# Reshaping a nanobody against a DUF6514 family protein

The target, a DUF6514 family protein from Eubacteriales: MQYLYRPNECQMTFQEAGARQVYGIDCYRRDRKDAPPVAQYRDVSIDRGEMDRLADRCNRGQLDPLQLEDVILDAIL

The starting nanobody: QVQLQESGGGLVQPGGSLRLSCAASGSLDNASAAGWYRQAPGKQREPVAISRSDGTTNYAEPVKGRFTISRDNAQNKVYLQMNSLKPEDTAVYYCWLLIRVEGRFSWGQGTQVTVSS

Folding the sequences together gives this model.
């Protein structure tokens, strides 16, 4: 496995919902653990479980990070 | 980061229509996708519609045939036309964009839609 996918998180404030944690997904090269992610998507979902499951699927399927955007967009509908 | 502001929400009777508008502070030409989510009190957020830069659109099953997402890149706006509204459509609606270069979703602040007799 050349790539590792992990959730990321930050806080956003919504007018109607207030402050909330939002989650995304990072892709790292396993042989460059101190380097920045080779792909990163932030603020994708308020549902951490959704991003955890997505990262699991990406890791098990050995997803090519060039396909990550399409995978995210398919998953969030 | 692009800022988003929704408008067009309100109170409407069942069977009615609303058009939500989402104004973006930056160009939509760089957005690989735009969409709408909604969240009702006590429920999880659910997807509503997505418009991709390649022209494809997709809708959540409960809204298919009733809602239409569209973009106006000249005015930097995203729309959600909602027809045949039902009480279960009551929620706060959020627009979002994905700007390809930044790898970041931008979210609007939300607009309340209430469908009630």
């Amino acid at each position: 496995m050349q790539y590792l996918y992990r959730p990321n998180e930050c806080q956003m404030t919504f007018q109607e919902a207030g402050a909330r944690q939002v989650y995304g997904i990072d892709c790292y090269r396993r042989d460059r653990k101190d380097a920045p992610p080779v792909a990163q998507y932030r603020d994708v979902s308020i549902d951490r479980g959704e991003m955890d499951r997505l990262a699991d699927r990406c890791n098990r399927g050995q997803l090519d990070p060039l396909q990550l955007e399409d995978v995210i967009l398919d998953a969030i509908l | 980061q692009v800022q988003l502001q929704e408008s067009g929400g309100g109170l409407v009777q069942p069977g009615g229509s609303l058009r939500l508008s989402c104004a973006a502070s930056g160009s939509l030409d760089n957005a690989s996708a735009a969409g709408w989510y909604r969240q009702a009190p006590g429920k999880q957020r659910e997807p509503v519609a997505i418009s991709r830069s390649d022209g494809t659109t997709n809708y959540a099953e409960p809204v298919k045939g009733r809602f239409t997402i569209s973009r106006d890149n000249a005015q930097n706006k995203v729309y959600l036309q909602m027809n045949s509204l039902k009480p279960e459509d009551t929620a706060v609606y959020y627009c979002w964009l994905l700007i390809r270069v930044e790898g970041r979703f931008s979210w609007g602040q939300g607009t309340q839609v209430t469908v009630s007799s």

The target site combines a helical face (Glu69, Asp70, Leu73, Asp74, Ile76) with nearby Leu77, a strand and loop from Gln40 to Ile46, and the stretch from Met12 to Ala17. Numbering is sequential along each chain, not an antibody scheme. All structures and binding effects here are computed, and none is measured. Each candidate is built on, and compared with, the best design so far, called the incumbent.

## The target's helix and strand

What does R52H/F105W do? In CDR2, Arg52 forms a salt bridge with target Asp74 and leans on Leu73. In CDR3, Phe105 hydrogen-bonds backbone to backbone with target Arg42 and touches Asp43, Val44, Ile72, Leu73 and Ile76. The candidate is predicted to bind far worse. It cannot be placed reliably, but mostly uncharged histidine may forfeit the salt bridge, and tryptophan may crowd the site.

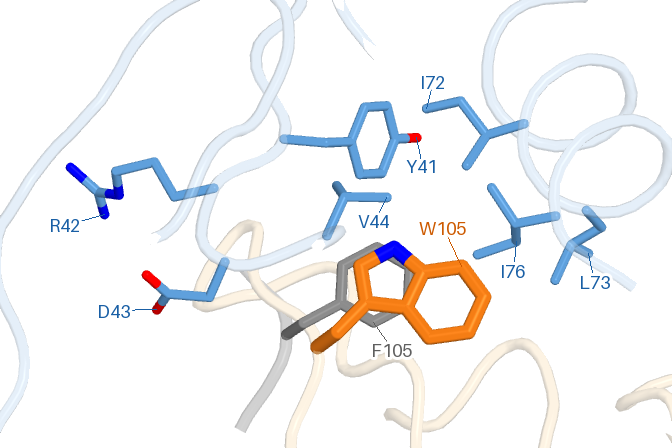
F105W among target Tyr41 to Val44, Ile72, Leu73 and Ile76, with the old side chain gray, the new one orange and target residues blue. Only one of the repeated predictions is pictured each time, with dashes for its possible hydrogen bonds; the description keeps to bonds found in a majority of the models.

How does S32D/G103V fare? Ser32 in CDR1 hydrogen-bonds to target Glu69, and Gly103 in CDR3 pairs with the backbone of target Arg42. Predicted binding is essentially unchanged, so the incumbent stays. Asp32 rests against Glu69 despite their like charges, while the binder's Gln109 loses its packing with target Gln15. Val103 keeps the backbone bond, which needs no particular side chain.

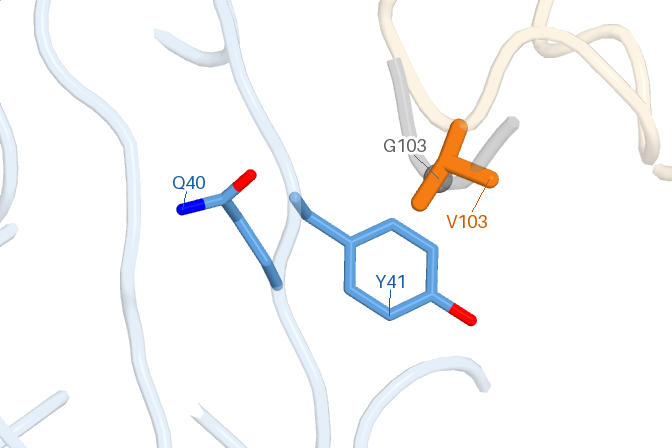
G103V beside target Gln40 and Tyr41.

What about A33E/I50Q/R52Q? Ala33 in CDR1 and Ile50 and Arg52 in CDR2 all touch target Leu73; Ile50 also meets Leu77, and Arg52 pairs with Asp74. The calculation disfavors the candidate and finds no dependable arrangement. Surrounding a leucine with polar groups while removing a salt bridge is a plausible cause.

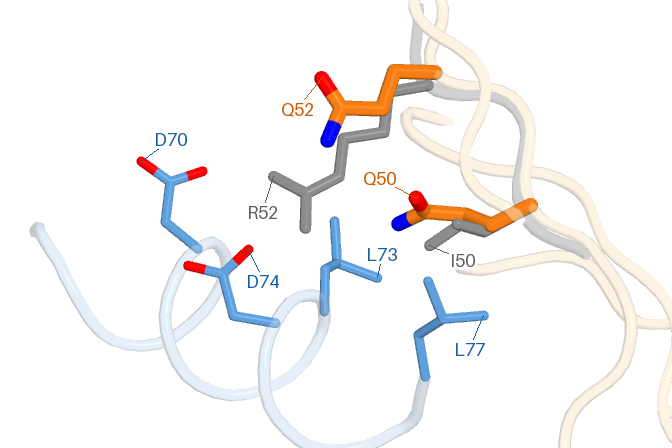
I50Q/R52Q laid onto the earlier design's pose, near target Asp70, Leu73, Asp74 and Leu77.

And R52N/N58H, both in CDR2? Arg52 holds target Asp74 and Leu73, while Asn58 lies against Leu77. Predicted affinity is lower. The modelled complex is uncertain; short, neutral asparagine probably cannot do arginine's job, though His58 may share the blame.

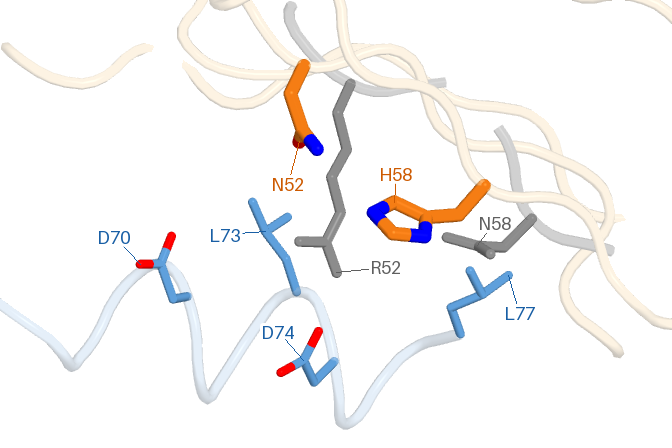
R52N/N58H near target Asp70, Leu73, Asp74 and Leu77.

## CDR3 and CDR1 around target Leu73

What follows from W96Y/F105H? Both CDR3 rings, Trp96 and Phe105, touch target Leu73 and Ile76, and Phe105 also reaches Ile72 and Arg42 to Val44. Predicted binding is sharply reduced, with no trustworthy structure to inspect. More polar rings may sit poorly against this greasy surface.

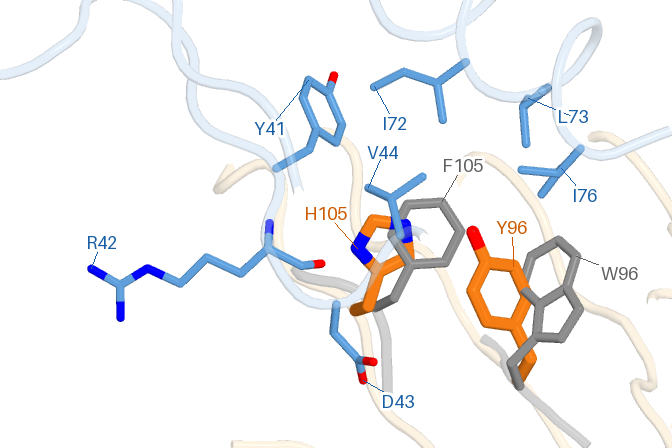
W96Y/F105H with target Tyr41 to Val44, Ile72, Leu73 and Ile76.

How does A33Y/W96G compare? Ala33 touches target Leu73, and Trp96 covers both Leu73 and Ile76. This candidate is predicted to bind worse, and its placement is unclear. Glycine would strip the cover from Ile76, and tyrosine may not fit where alanine sits.

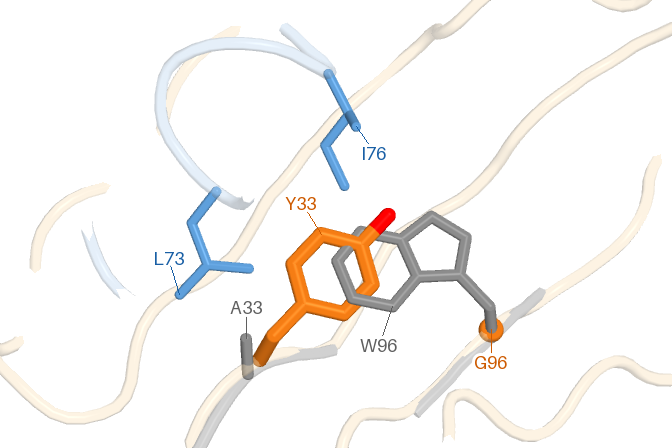
A33Y/W96G beside target Leu73 and Ile76.

What happens with S32D/F105A? Ser32 bonds to target Glu69, and Phe105 lies between the helix and the segment from Arg42 to Val44. The calculation favors this candidate, which becomes the incumbent. Asp32 again abuts Glu69, and Ala105 keeps the Arg42 backbone bond and the Val44 contact. In the binder's framework, Arg45 gains target Phe14 and Pro47 gains Ile76, while Ile50 in CDR2 leaves Leu73. A smaller residue 105 may let the nanobody settle differently, although neither swap is tested alone.

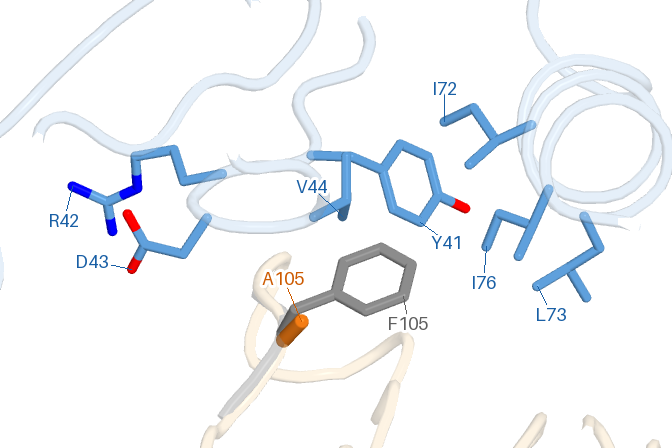
F105A with target Tyr41 to Val44, Ile72, Leu73 and Ile76.

## CDR2 and the edges of the interface

What comes of S53D/N58R in CDR2? Ser53 has no lasting contact with the target, and Asn58 touches target Leu77. Predicted affinity is higher, and both swaps are carried forward. Arg58 still lies against Leu77, and adds a hydrogen bond to its backbone and a salt bridge with target Asp74. Since Asp53 stays clear, the long, positive arginine is the likelier contributor.

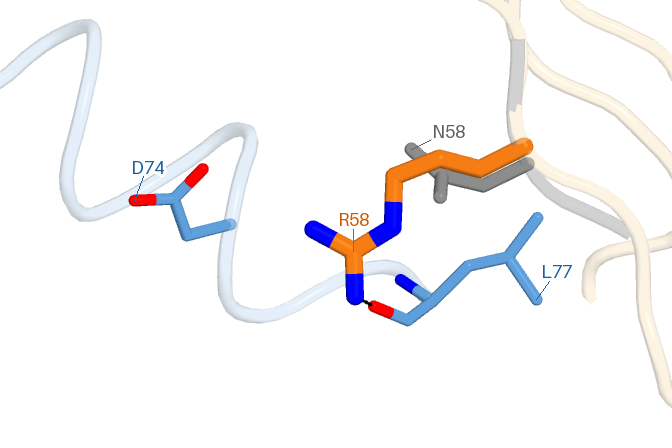
N58R beside target Asp74 and Leu77.

Does G55D/I99D matter? Neither Gly55 in CDR2 nor Ile99 in CDR3 consistently touches the target. Predicted binding stays about level, and the swaps are dropped. Both aspartates remain off the interface, which may explain the indifference, although the binder's Arg100 loses contact with target Tyr41.

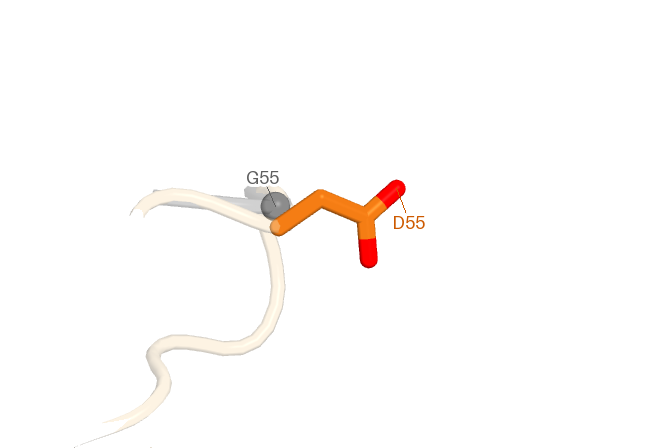
G55D, with no target residue close enough to be drawn.

Where does D32N/R52N lead? Asp32 abuts target Glu69, while Arg52 now bridges both Asp70 and Asp74 and leans on Leu73. Predicted affinity is much lower. Asn32 keeps the Glu69 contact without the like charge, but Asn52 only grazes Leu73. The lost salt bridges probably outweigh any relief at position 32.

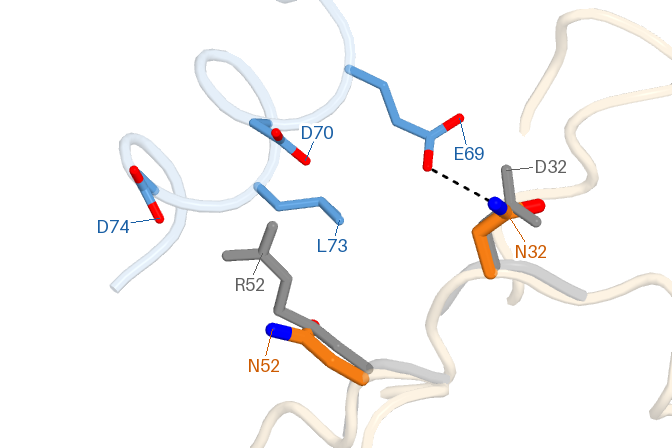
D32N/R52N near target Glu69, Asp70, Leu73 and Asp74.

What about A34V/D54E/I99D, spread over the three CDRs? Ala34, Asp54 and Ile99 all lack persistent target contacts. The candidate is predicted to bind better and takes over as incumbent. The new side chains also stay off the target, and the binder's Trp96, Arg100 and Ala105 lose contact with target Leu73, Tyr41 and Val44 respectively. The contacts do not explain the gain, and no single swap can be credited.

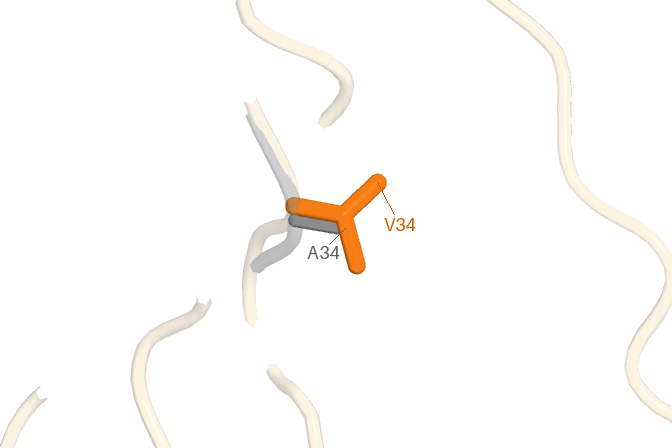
A34V, with no target residue near enough to show.

## Charged residues along the helix and strand

How does D32E/L98R/R104K fare? Asp32 sits against target Glu69. In CDR3, Leu98 nestles among target Tyr41, Glu69 and Leu73, while Arg104 forms a salt bridge with Asp43 and lies along the like-charged Arg42. The calculation strongly disfavors the candidate and settles on no clear complex. Burying a charge in leucine's place may be costly, though the other swaps could contribute.

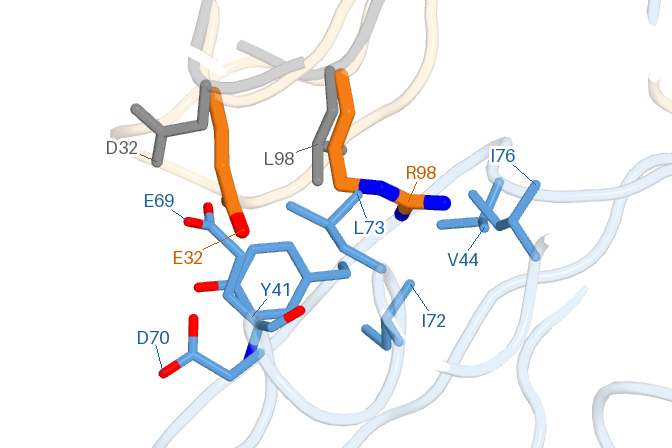
D32E/L98R laid onto the earlier design's pose, among target Tyr41, Val44, Glu69, Asp70, Ile72, Leu73 and Ile76.

What does D32E/R52S bring? Asp32 neighbors target Glu69, and Arg52 engages Asp70, Asp74 and Leu73. Predicted binding is greatly reduced. Glu32 now lies near both Glu69 and Asp70, Ser52 merely brushes Leu73, and the binder's Leu98 slips off Glu69. Extending a negative charge toward the acidic helix while removing a positive one is probably a poor combination.

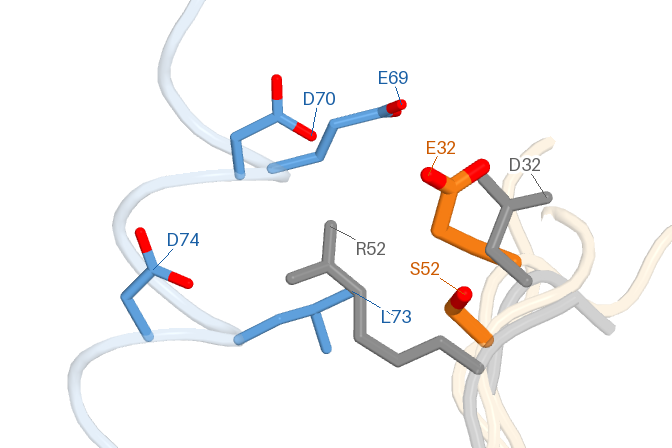
D32E/R52S near target Glu69, Asp70, Leu73 and Asp74.

And A33K/L98S/G103R? Ala33 touches target Leu73, Leu98 contacts Tyr41, Glu69 and Leu73, and Gly103 pairs with the Arg42 backbone. The candidate is predicted to bind much worse, and its position on the target is unresolved. Serine likely leaves leucine's space unfilled, while lysine and arginine bring bulk and charge to small sites.

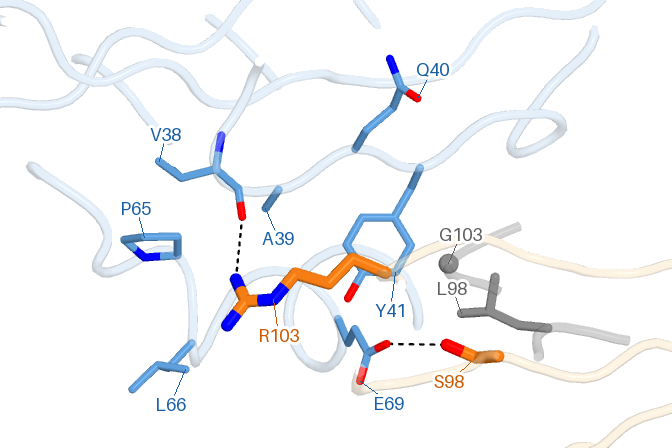
L98S/G103R with target Val38 to Tyr41, Pro65, Leu66 and Glu69.

What results from D32S/R52S/R58T? Asp32 abuts target Glu69, and Arg52 holds Asp70, Asp74 and Leu73. Arg58 now bonds to the backbones of target Asp74 and Leu77 and rests on Leu77. Predicted binding is roughly unchanged, and the incumbent remains. Ser32 touches Glu69, while Thr58, Thr56 and, faintly, Ser52 meet target Leu77. The binder's Ala33 loses Leu73, and Pro47 loses Ile76 and Leu77. Removing the repulsion at position 32, along with this shifted fit, may offset the missing arginines, so Arg52 is not indispensable in every setting.

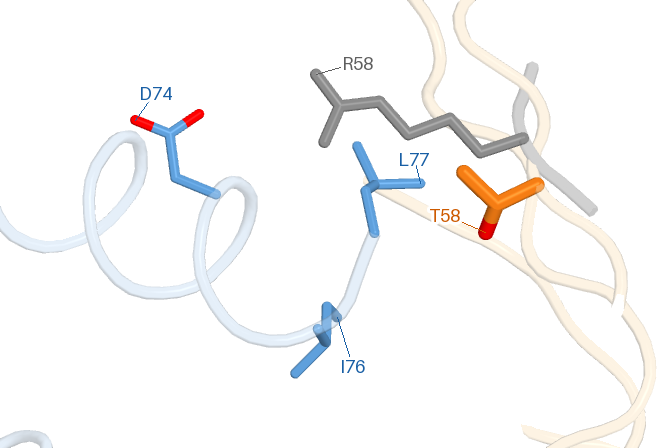
R58T beside target Asp74, Ile76 and Leu77.

Does G55D/T57E in CDR2 make a difference? Gly55 and Thr57 have no regular partner on the target. Predicted affinity is about the same, and neither swap is kept. The new acids also make no lasting contact, so they presumably have little to act on.

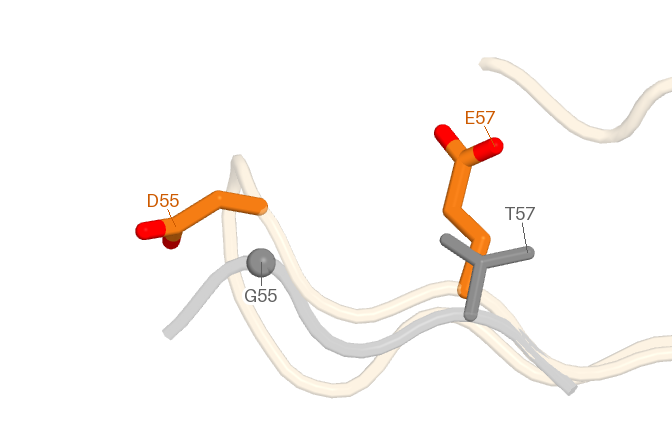
G55D/T57E, with no target residue within drawing range.

What happens with R52K/R104F? Arg52 bridges target Asp70 and Asp74 beside Leu73; Arg104 pairs with target Asp43 and lies along Arg42. Predicted affinity is far lower. Lys52 retains Asp74 and Leu73 but misses Asp70, and Phe104 retains Arg42 but cannot pair with Asp43. The binder's Trp96 also loses a hydrogen bond to the target's Val44 backbone. Lysine may be unable to span both acids as arginine's broad tip does, but either swap could drive the loss.

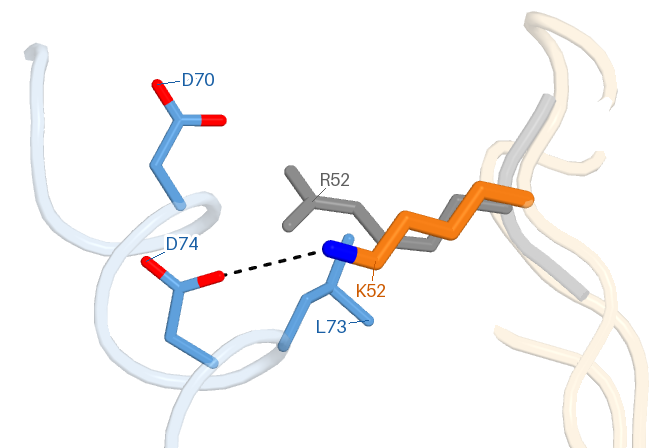
R52K near target Asp70, Leu73 and Asp74.

## The whole interface

The best design overall carries S32D/A34V/S53D/D54E/N58R/I99D/F105A. It is predicted to bind far better than the start, and its interface is modelled with confidence.

Its sequence: QVQLQESGGGLVQPGGSLRLSCAASGSLDNADAVGWYRQAPGKQREPVAISRDEGTTRYAEPVKGRFTISRDNAQNKVYLQMNSLKPEDTAVYYCWLLDRVEGRASWGQGTQVTVSS

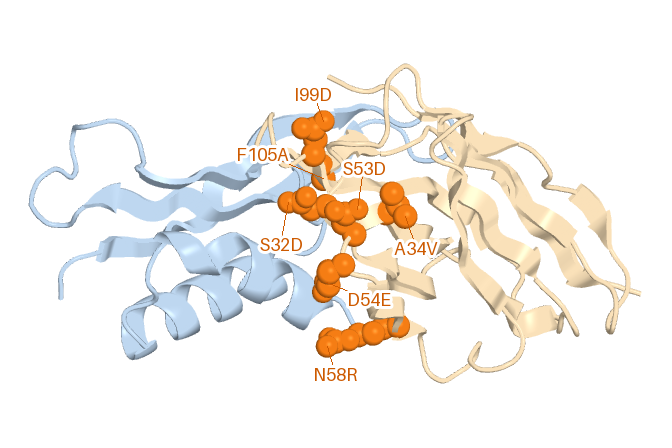
The final complex, with the target pale blue, the binder pale orange and side chains that differ from the start as orange spheres.

What does this target want from a binder? At its acidic helix, the predictions favor arginine at binder position 52, spanning Asp70 and Asp74, and at 58, reaching the backbone around Leu77. Target Leu73, Ile76 and Leu77 suit nonpolar cover, supplied by the binder's Ala33, Pro47, Ile50, Trp96 and Leu98.

Along the target's strand, the favored design bonds to the Arg42 backbone through Gly103 and a small Ala105, and pairs Arg104 with Asp43. The framework, never varied here, completes the interface: Arg45, Val92, Tyr94, Trp107 and Gln109 meet target Met12, Phe14, Gln15, Glu16 and Ile46.

The predictions argue against bulky or charged residues at binder position 33, polar ones at 98, shrinking Trp96, and tryptophan or histidine at 105. They also disfavor replacing Arg52, except in the one candidate that also has Ser32 and Thr58. Aspartate is tolerated at 32, whereas glutamate appears only in disfavored candidates, and acids at 55 and 57 make little computed difference. Because the swaps all come in groups, these preferences for individual positions remain inferences.